Side-chain changes in a minibinder against L7Ae

The target was ribosomal protein L7Ae from Caldanaerobius, or possibly one domain of it. The site spanned helical surfaces and neighbouring loops, with exposed hydrophobic side chains among several basic ones.

Target sequence: MIKLVNNQRIYSLLGLAQRAGRIKSGIFLSRQAILKKKAKIVIVAEDAANNTVRQIITLCKRYEIPVFVYGKKEELGSCLGKGERSVLCVTDSGFAEAIYKALKG

Starting binder, a helical protein of 94 residues: DRELEREYRRELRRFERLARRIRRRVRRLLRRSGNRRRAVRRAVRDAGDEFDDENVRELARELEDEAAEVMDAREFLRYVERMEREVERLLRRR

Folding the sequences together gives this model.
Amino acid sequence: MIKLVNNQRIYSLLGLAQRAGRIKSGIFLSRQAILKKKAKIVIVAEDAANNTVRQIITLCKRYEIPVFVYGKKEELGSCLGKGERSVLCVTDSGFAEAIYKALKG
Amino acid sequence: DRELEREYRRELRRFERLARRIRRRVRRLLRRSGNRRRAVRRAVRDAGDEFDDENVRELARELEDEAAEVMDAREFLRYVERMEREVERLLRRR
Repeated sequence: MIKLVNNQRIYSLLGLAQRAGRIKSGIFLSRQAILKKKAKIVIVAEDAANNTVRQIITLCKRYEIPVFVYGKKEELGSCLGKGERSVLCVTDSGFAEAIYKALKG
Repeated sequence: DRELEREYRRELRRFERLARRIRRRVRRLLRRSGNRRRAVRRAVRDAGDEFDDENVRELARELEDEAAEVMDAREFLRYVERMEREVERLLRRR
């Protein structure tokens, strides 16, 4: 399954970025990283609350930060070794580029 | 655009209320003596359950998870207090 292979790559890269200290996760910390222009790429869960999705996308557009709706809250949290996460961001350009390319397929 | 800004500010006010309720509950636990991680987690979950807003419940679940990782309820309380202050700051911006 092409989708499953791409998913494994994206989650593996997110896990590596987390271990390197290059992820801010959760609604509040991600929002802060966006506002301070520390976020290089943002991922919002497919099953996040509608107003969470709208607010994060609007902020990312305003601050010119790439944003993707990808994965479920449980999956995003799990790849970071955490509970459910509706939003996360990558704060390192190198990791962000690799993850961006994997998301684009 | 103006409507989205109003929704954003309403969301921030709800997050402020959540943070304030968590702070009050955790402070009460601290007055009773040292507390266990489980009691702090339950206090966070109970505060979140007072809201019907899904995004507020999402934030509360995230904070419950963070509370599970902290060994000291005072450290968690300081984290929540910082969040509350930051939300207040955002609400005062134009």

Every structure and outcome here is a computed prediction, and none was verified by measurement. Each round made a substitution in the incumbent, the best binder so far, and compared the variant with it.

Round 1 tried Met83Ala in binder helix 4, where the methionine rested against the target's Phe28. The variant was predicted to bind far less tightly than the incumbent and was dropped. No reliable bound structure emerged, perhaps because alanine was too short to cover the aromatic ring.

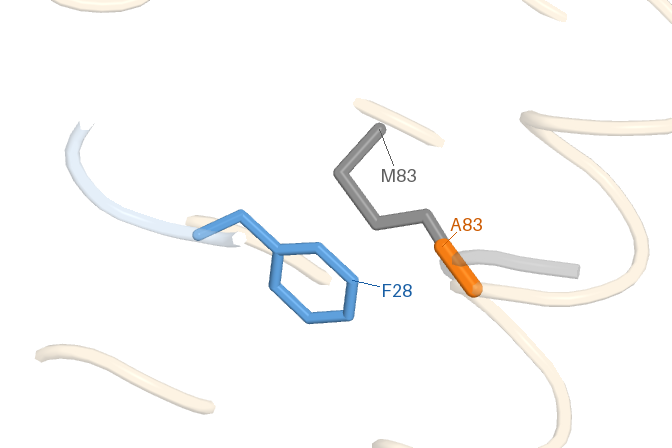
Met83Ala overlaid on the incumbent's pose near target Phe28, with the old side chain gray, the new one orange and target residues blue. Dashes in these pictures mark polar contacts in a single prediction; a bond that most other predictions lack is treated as absent in the text.

Round 2 made Phe15Trp in helix 1, replacing a ring that lay against target Ile27. The substitution was computed to be roughly affinity-neutral, so phenylalanine stayed. Tryptophan kept Ile27 and also reached the target's Phe28 and Arg31. There was apparently room for a larger ring, but the added contact brought no clear benefit.

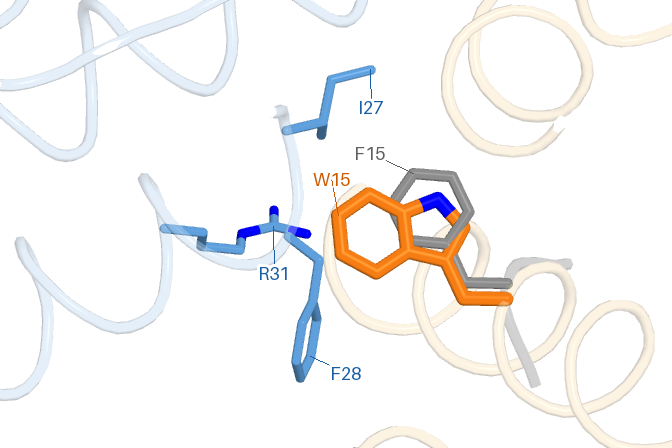
Phe15Trp with target Ile27, Phe28 and Arg31.

Round 3 introduced Leu4Glu in helix 1, where leucine only grazed target Arg54, Gln55 and Thr58. In the predictions, the mutant looked like a long step backward and was discarded. It had no dependable placement on the target, and leucine's faint contacts do not explain so large an effect.

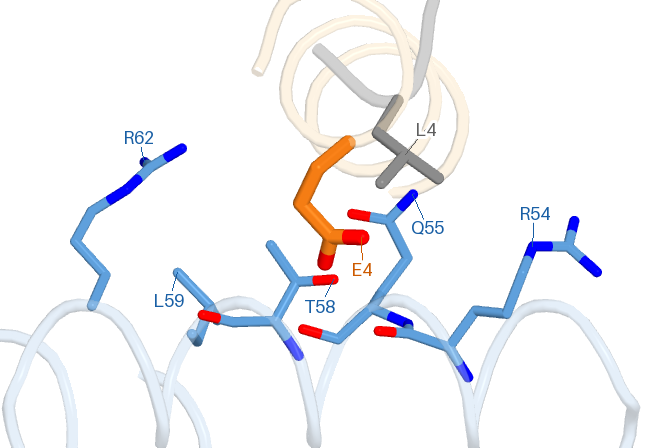
Leu4Glu overlaid on the incumbent's pose, with target Arg54, Gln55, Thr58, Leu59 and Arg62.

Round 4 tested Leu59Ala in helix 3, at another partner of target Ile27. The variant was expected to bind less tightly and was not kept. Alanine touched target Phe28 instead, and the interface shifted: binder Glu11 gained a hydrogen bond to target Asn51, while binder Glu58 lost its bond to target Ser86. Leucine's bulk probably helped seat the helix against Ile27.

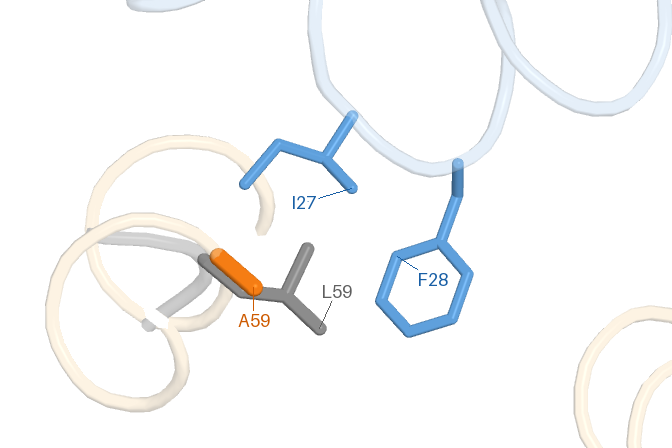
Leu59Ala with target Ile27 and Phe28.

Round 5 returned to the methionine against target Phe28 with Met83Asn. The prediction marked this as strongly affinity-reducing, and the incumbent stood. The binding geometry was left uncertain. A short, polar amide was probably a poor substitute for a long, greasy side chain.

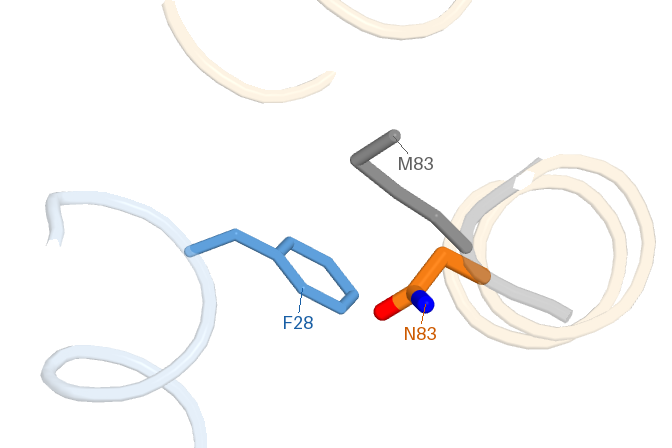
Met83Asn overlaid on the incumbent's pose, with target Phe28.

Round 6 changed the same Phe28 partner by Met83Ile. As modelled, the mutant looked like a step backward and was set aside. Isoleucine still touched Phe28, but binder Asn55 and Glu58 moved toward target Ile27, giving up contacts with target Asn51 and with Ala48 and the Ala49 backbone, respectively. Hydrophobicity alone seemed insufficient, and methionine's reach and flexibility may have mattered too.

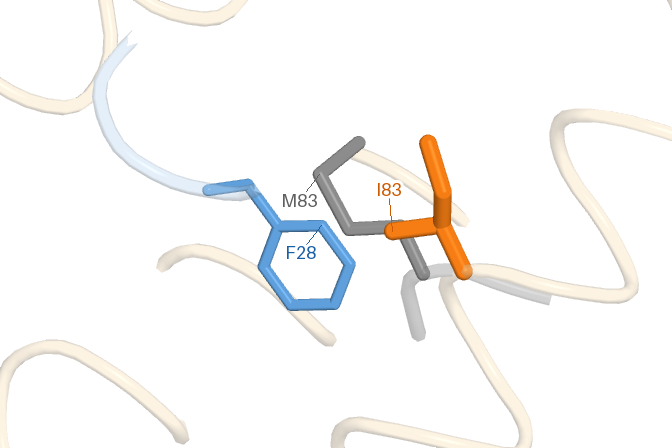
Met83Ile with target Phe28.

Round 7 made Glu86Ser in helix 4, where glutamate lay against target Phe28 and Gln32 and hydrogen-bonded to the latter. The variant was predicted to bind about as well as the incumbent, which stayed. Serine retained the Phe28 contact and the hydrogen bond, suggesting that neither length nor charge was essential here.

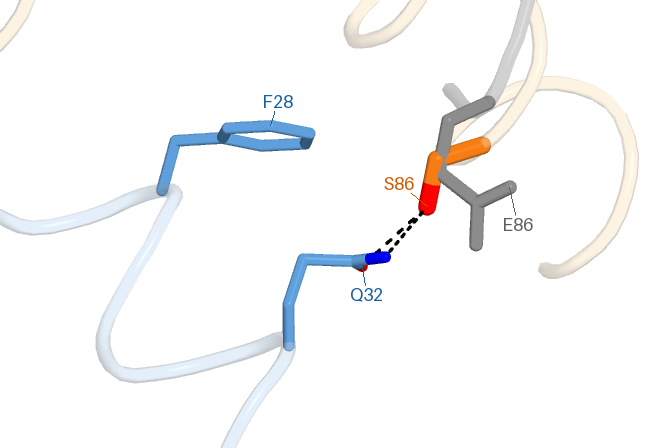
Glu86Ser with target Phe28 and Gln32.

Round 8 tried Glu58Phe in helix 3. The glutamate nestled against target Ala48 and Ala49, hydrogen-bonded to Thr52, Ser86 and the Ala49 backbone, and formed a salt bridge with Lys73. The substitution was computed to reduce affinity sharply and was rejected. No trustworthy complex resulted, plausibly because a bulky, uncharged ring could satisfy none of those polar partners.

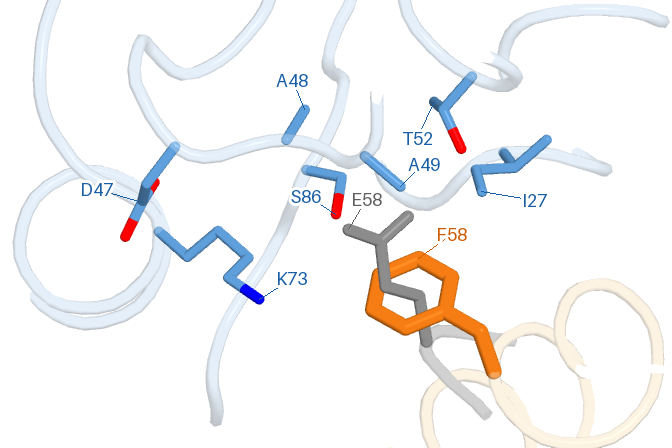
Glu58Phe with target Ile27, Asp47, Ala48, Ala49, Thr52, Lys73 and Ser86.

Round 9 introduced Tyr8Glu in helix 1, where tyrosine leaned on target Arg31 and Gln55. The mutant looked like an improvement in predicted binding and became the incumbent. Glutamate formed a salt bridge with target Arg62, while binder Glu86 stopped resting against target Gln32. An acid probably suited this arginine-rich surface better than the ring had.

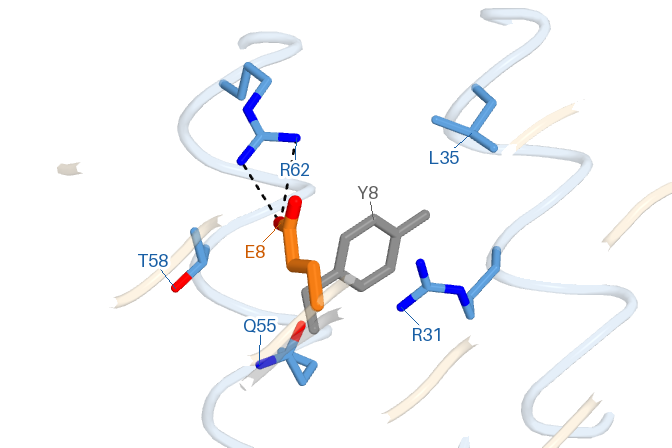
Tyr8Glu with target Arg31, Leu35, Gln55, Thr58 and Arg62.

Round 10 tested Glu58Asp, shortening the acid that engaged target Ala48, Ala49, Thr52, Lys73 and Ser86. The variant was expected to bind about as tightly as the incumbent, and glutamate was retained. Aspartate kept only the Lys73 salt bridge, which suggested that charge mattered more than the surrounding hydrogen bonds.

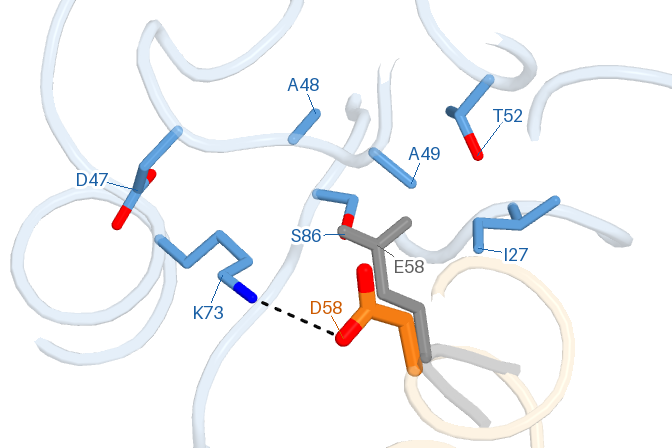
Glu58Asp with target Ile27, Asp47, Ala48, Ala49, Thr52, Lys73 and Ser86.

Round 11 made Glu58Gln, giving that partner of target Lys73 a neutral side chain of similar size. The prediction was affinity-reducing, so the incumbent remained. Glutamine abandoned the old contacts for target Ile27 and a hydrogen bond to the Glu84 backbone, and binder Glu11 lost its salt bridge with target Arg31. Together with the aspartate and phenylalanine results, this pointed to negative charge as the main requirement.

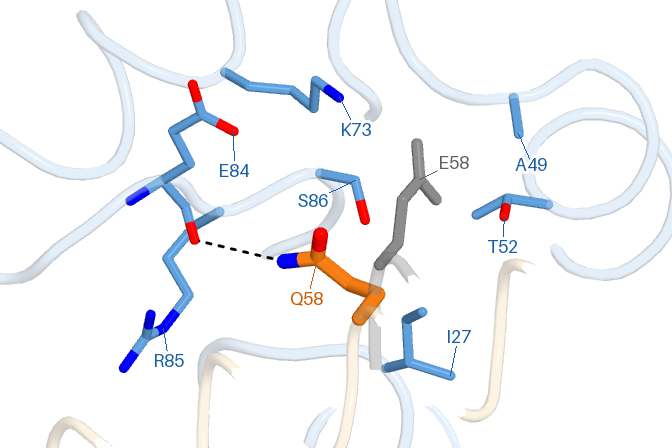
Glu58Gln with target Ile27, Ala49, Thr52, Lys73, Glu84, Arg85 and Ser86.

Round 12 tried Glu62Gln in helix 3. This glutamate sat against target Gly26, Ile27 and Arg85 and hydrogen-bonded to the backbones of Ile27 and Ser86. The mutant looked like a major setback in the predictions and was dropped. It could not be placed with confidence. A carboxylate accepts hydrogen bonds through both oxygens, whereas an amide swaps one for a donor, which may have clashed with the backbone NH groups.

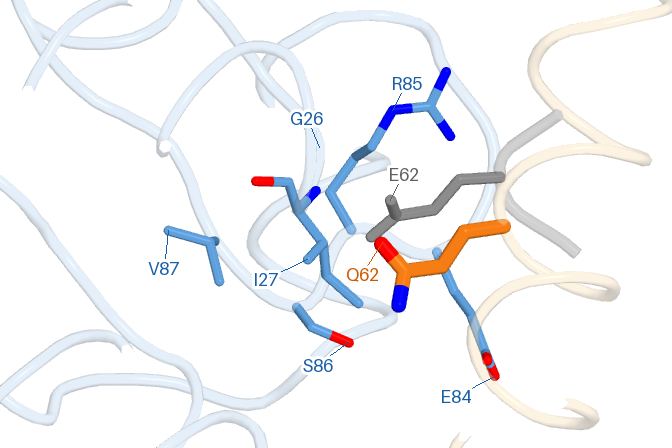
Glu62Gln overlaid on the incumbent's pose, with target Gly26, Ile27, Glu84, Arg85, Ser86 and Val87.

Round 13 introduced Glu8Arg, reversing the charge paired with target Arg62. The variant was predicted to bind far less tightly, and Glu8 stayed. No convincing bound arrangement appeared. Repulsion from the target's arginines was the likely cause, consistent with the neutral tyrosine having fared worse than glutamate.

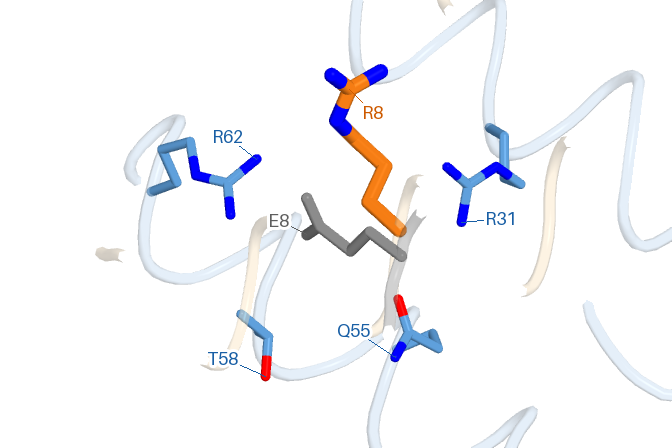
Glu8Arg overlaid on the incumbent's pose, with target Arg31, Gln55, Thr58 and Arg62.

Round 14 repeated Met83Ala, now alongside Glu8, again trimming the side chain against target Phe28. It was computed to be strongly affinity-reducing and was discarded. The complex was again uncertain, so the new salt bridge apparently could not make up for the missing methionine.

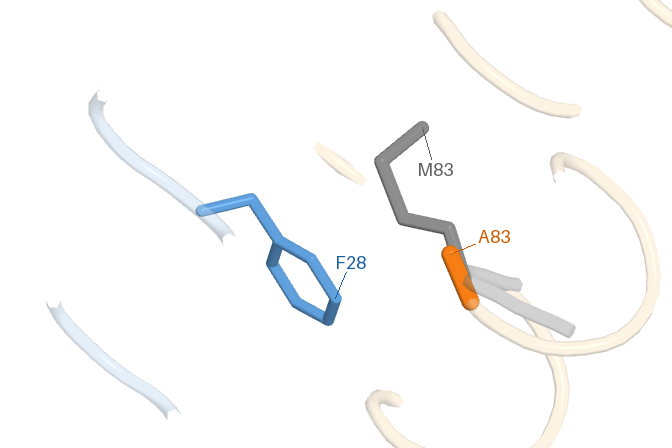
Met83Ala overlaid on the pose of the Glu8 incumbent, with target Phe28.

Round 15 tested Val87Phe in helix 4, where valine also touched target Phe28. The mutant looked like a gain in predicted affinity and became the incumbent. Phenylalanine kept that contact, binder Tyr79 joined it against Phe28, and binder Glu86 settled back against target Gln32. The larger aromatic side chain probably enclosed the target's ring more fully.

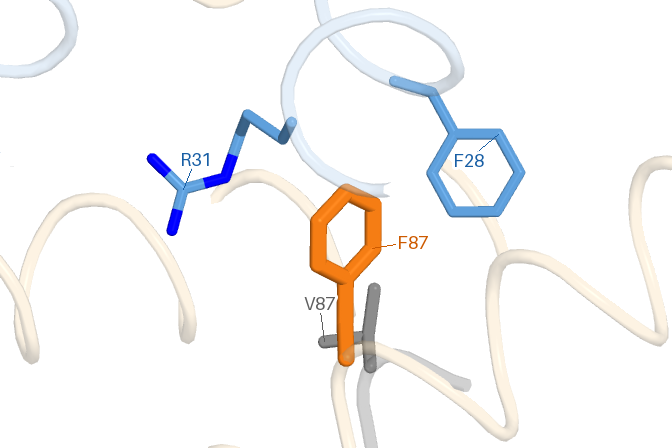
Val87Phe with target Phe28 and Arg31.

Round 16 made Glu69Arg in helix 3. The glutamate had paired with target Lys82 in the starting design but had no persistent target contact in the incumbent. The variant was expected to bind less tightly and was not kept. Arginine lay against Lys82, and bringing like charges together was the probable cost.

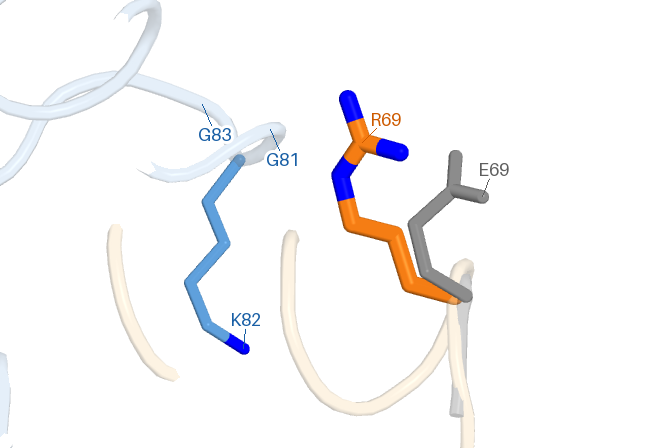
Glu69Arg with target Gly81, Lys82 and Gly83.

The best design overall carried Tyr8Glu and Val87Phe. It was predicted to bind far better than the starting binder, with a confidently modelled interface in which binder Glu8 paired with both Arg31 and Arg62 of the target.

Final binder: DRELEREERRELRRFERLARRIRRRVRRLLRRSGNRRRAVRRAVRDAGDEFDDENVRELARELEDEAAEVMDAREFLRYVERMEREFERLLRRR

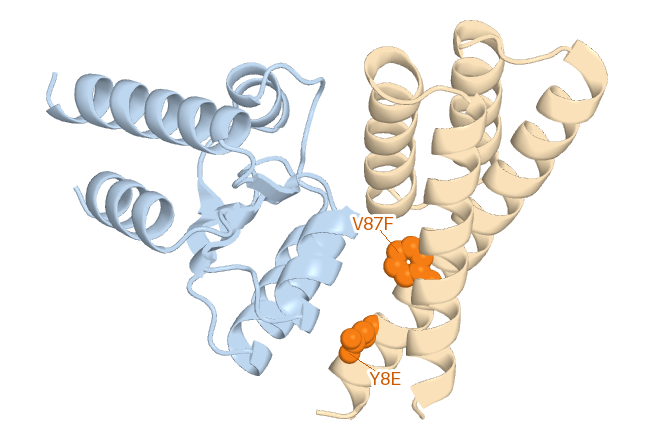
The whole final complex, with the target pale blue, the binder pale orange and the side chains that differ from the start as orange spheres.

The predictions favored a binder that covers the target's Ile27 and Phe28 with substantial hydrophobic side chains. Binder Leu59 and Phe15 served Ile27, while the flexible Met83 and aromatic Phe87 served Phe28. Around that patch they favored acids: glutamate at binder position 8 for target Arg31 and Arg62, glutamate or aspartate at 58 for Lys73, and glutamate at 62 for the backbones of Ile27 and Ser86.

Tryptophan at binder position 15 and serine at 86 were tolerated without clear gain. The changes to avoid, by these predictions, were alanine at 59, small, polar or beta-branched replacements at 83, loss of negative charge at 58 or 62, and arginine at 8 or 69, facing the target's basic residues. Glutamate at position 4 also fared badly, so a nearby target arginine was not reason enough to add an acid.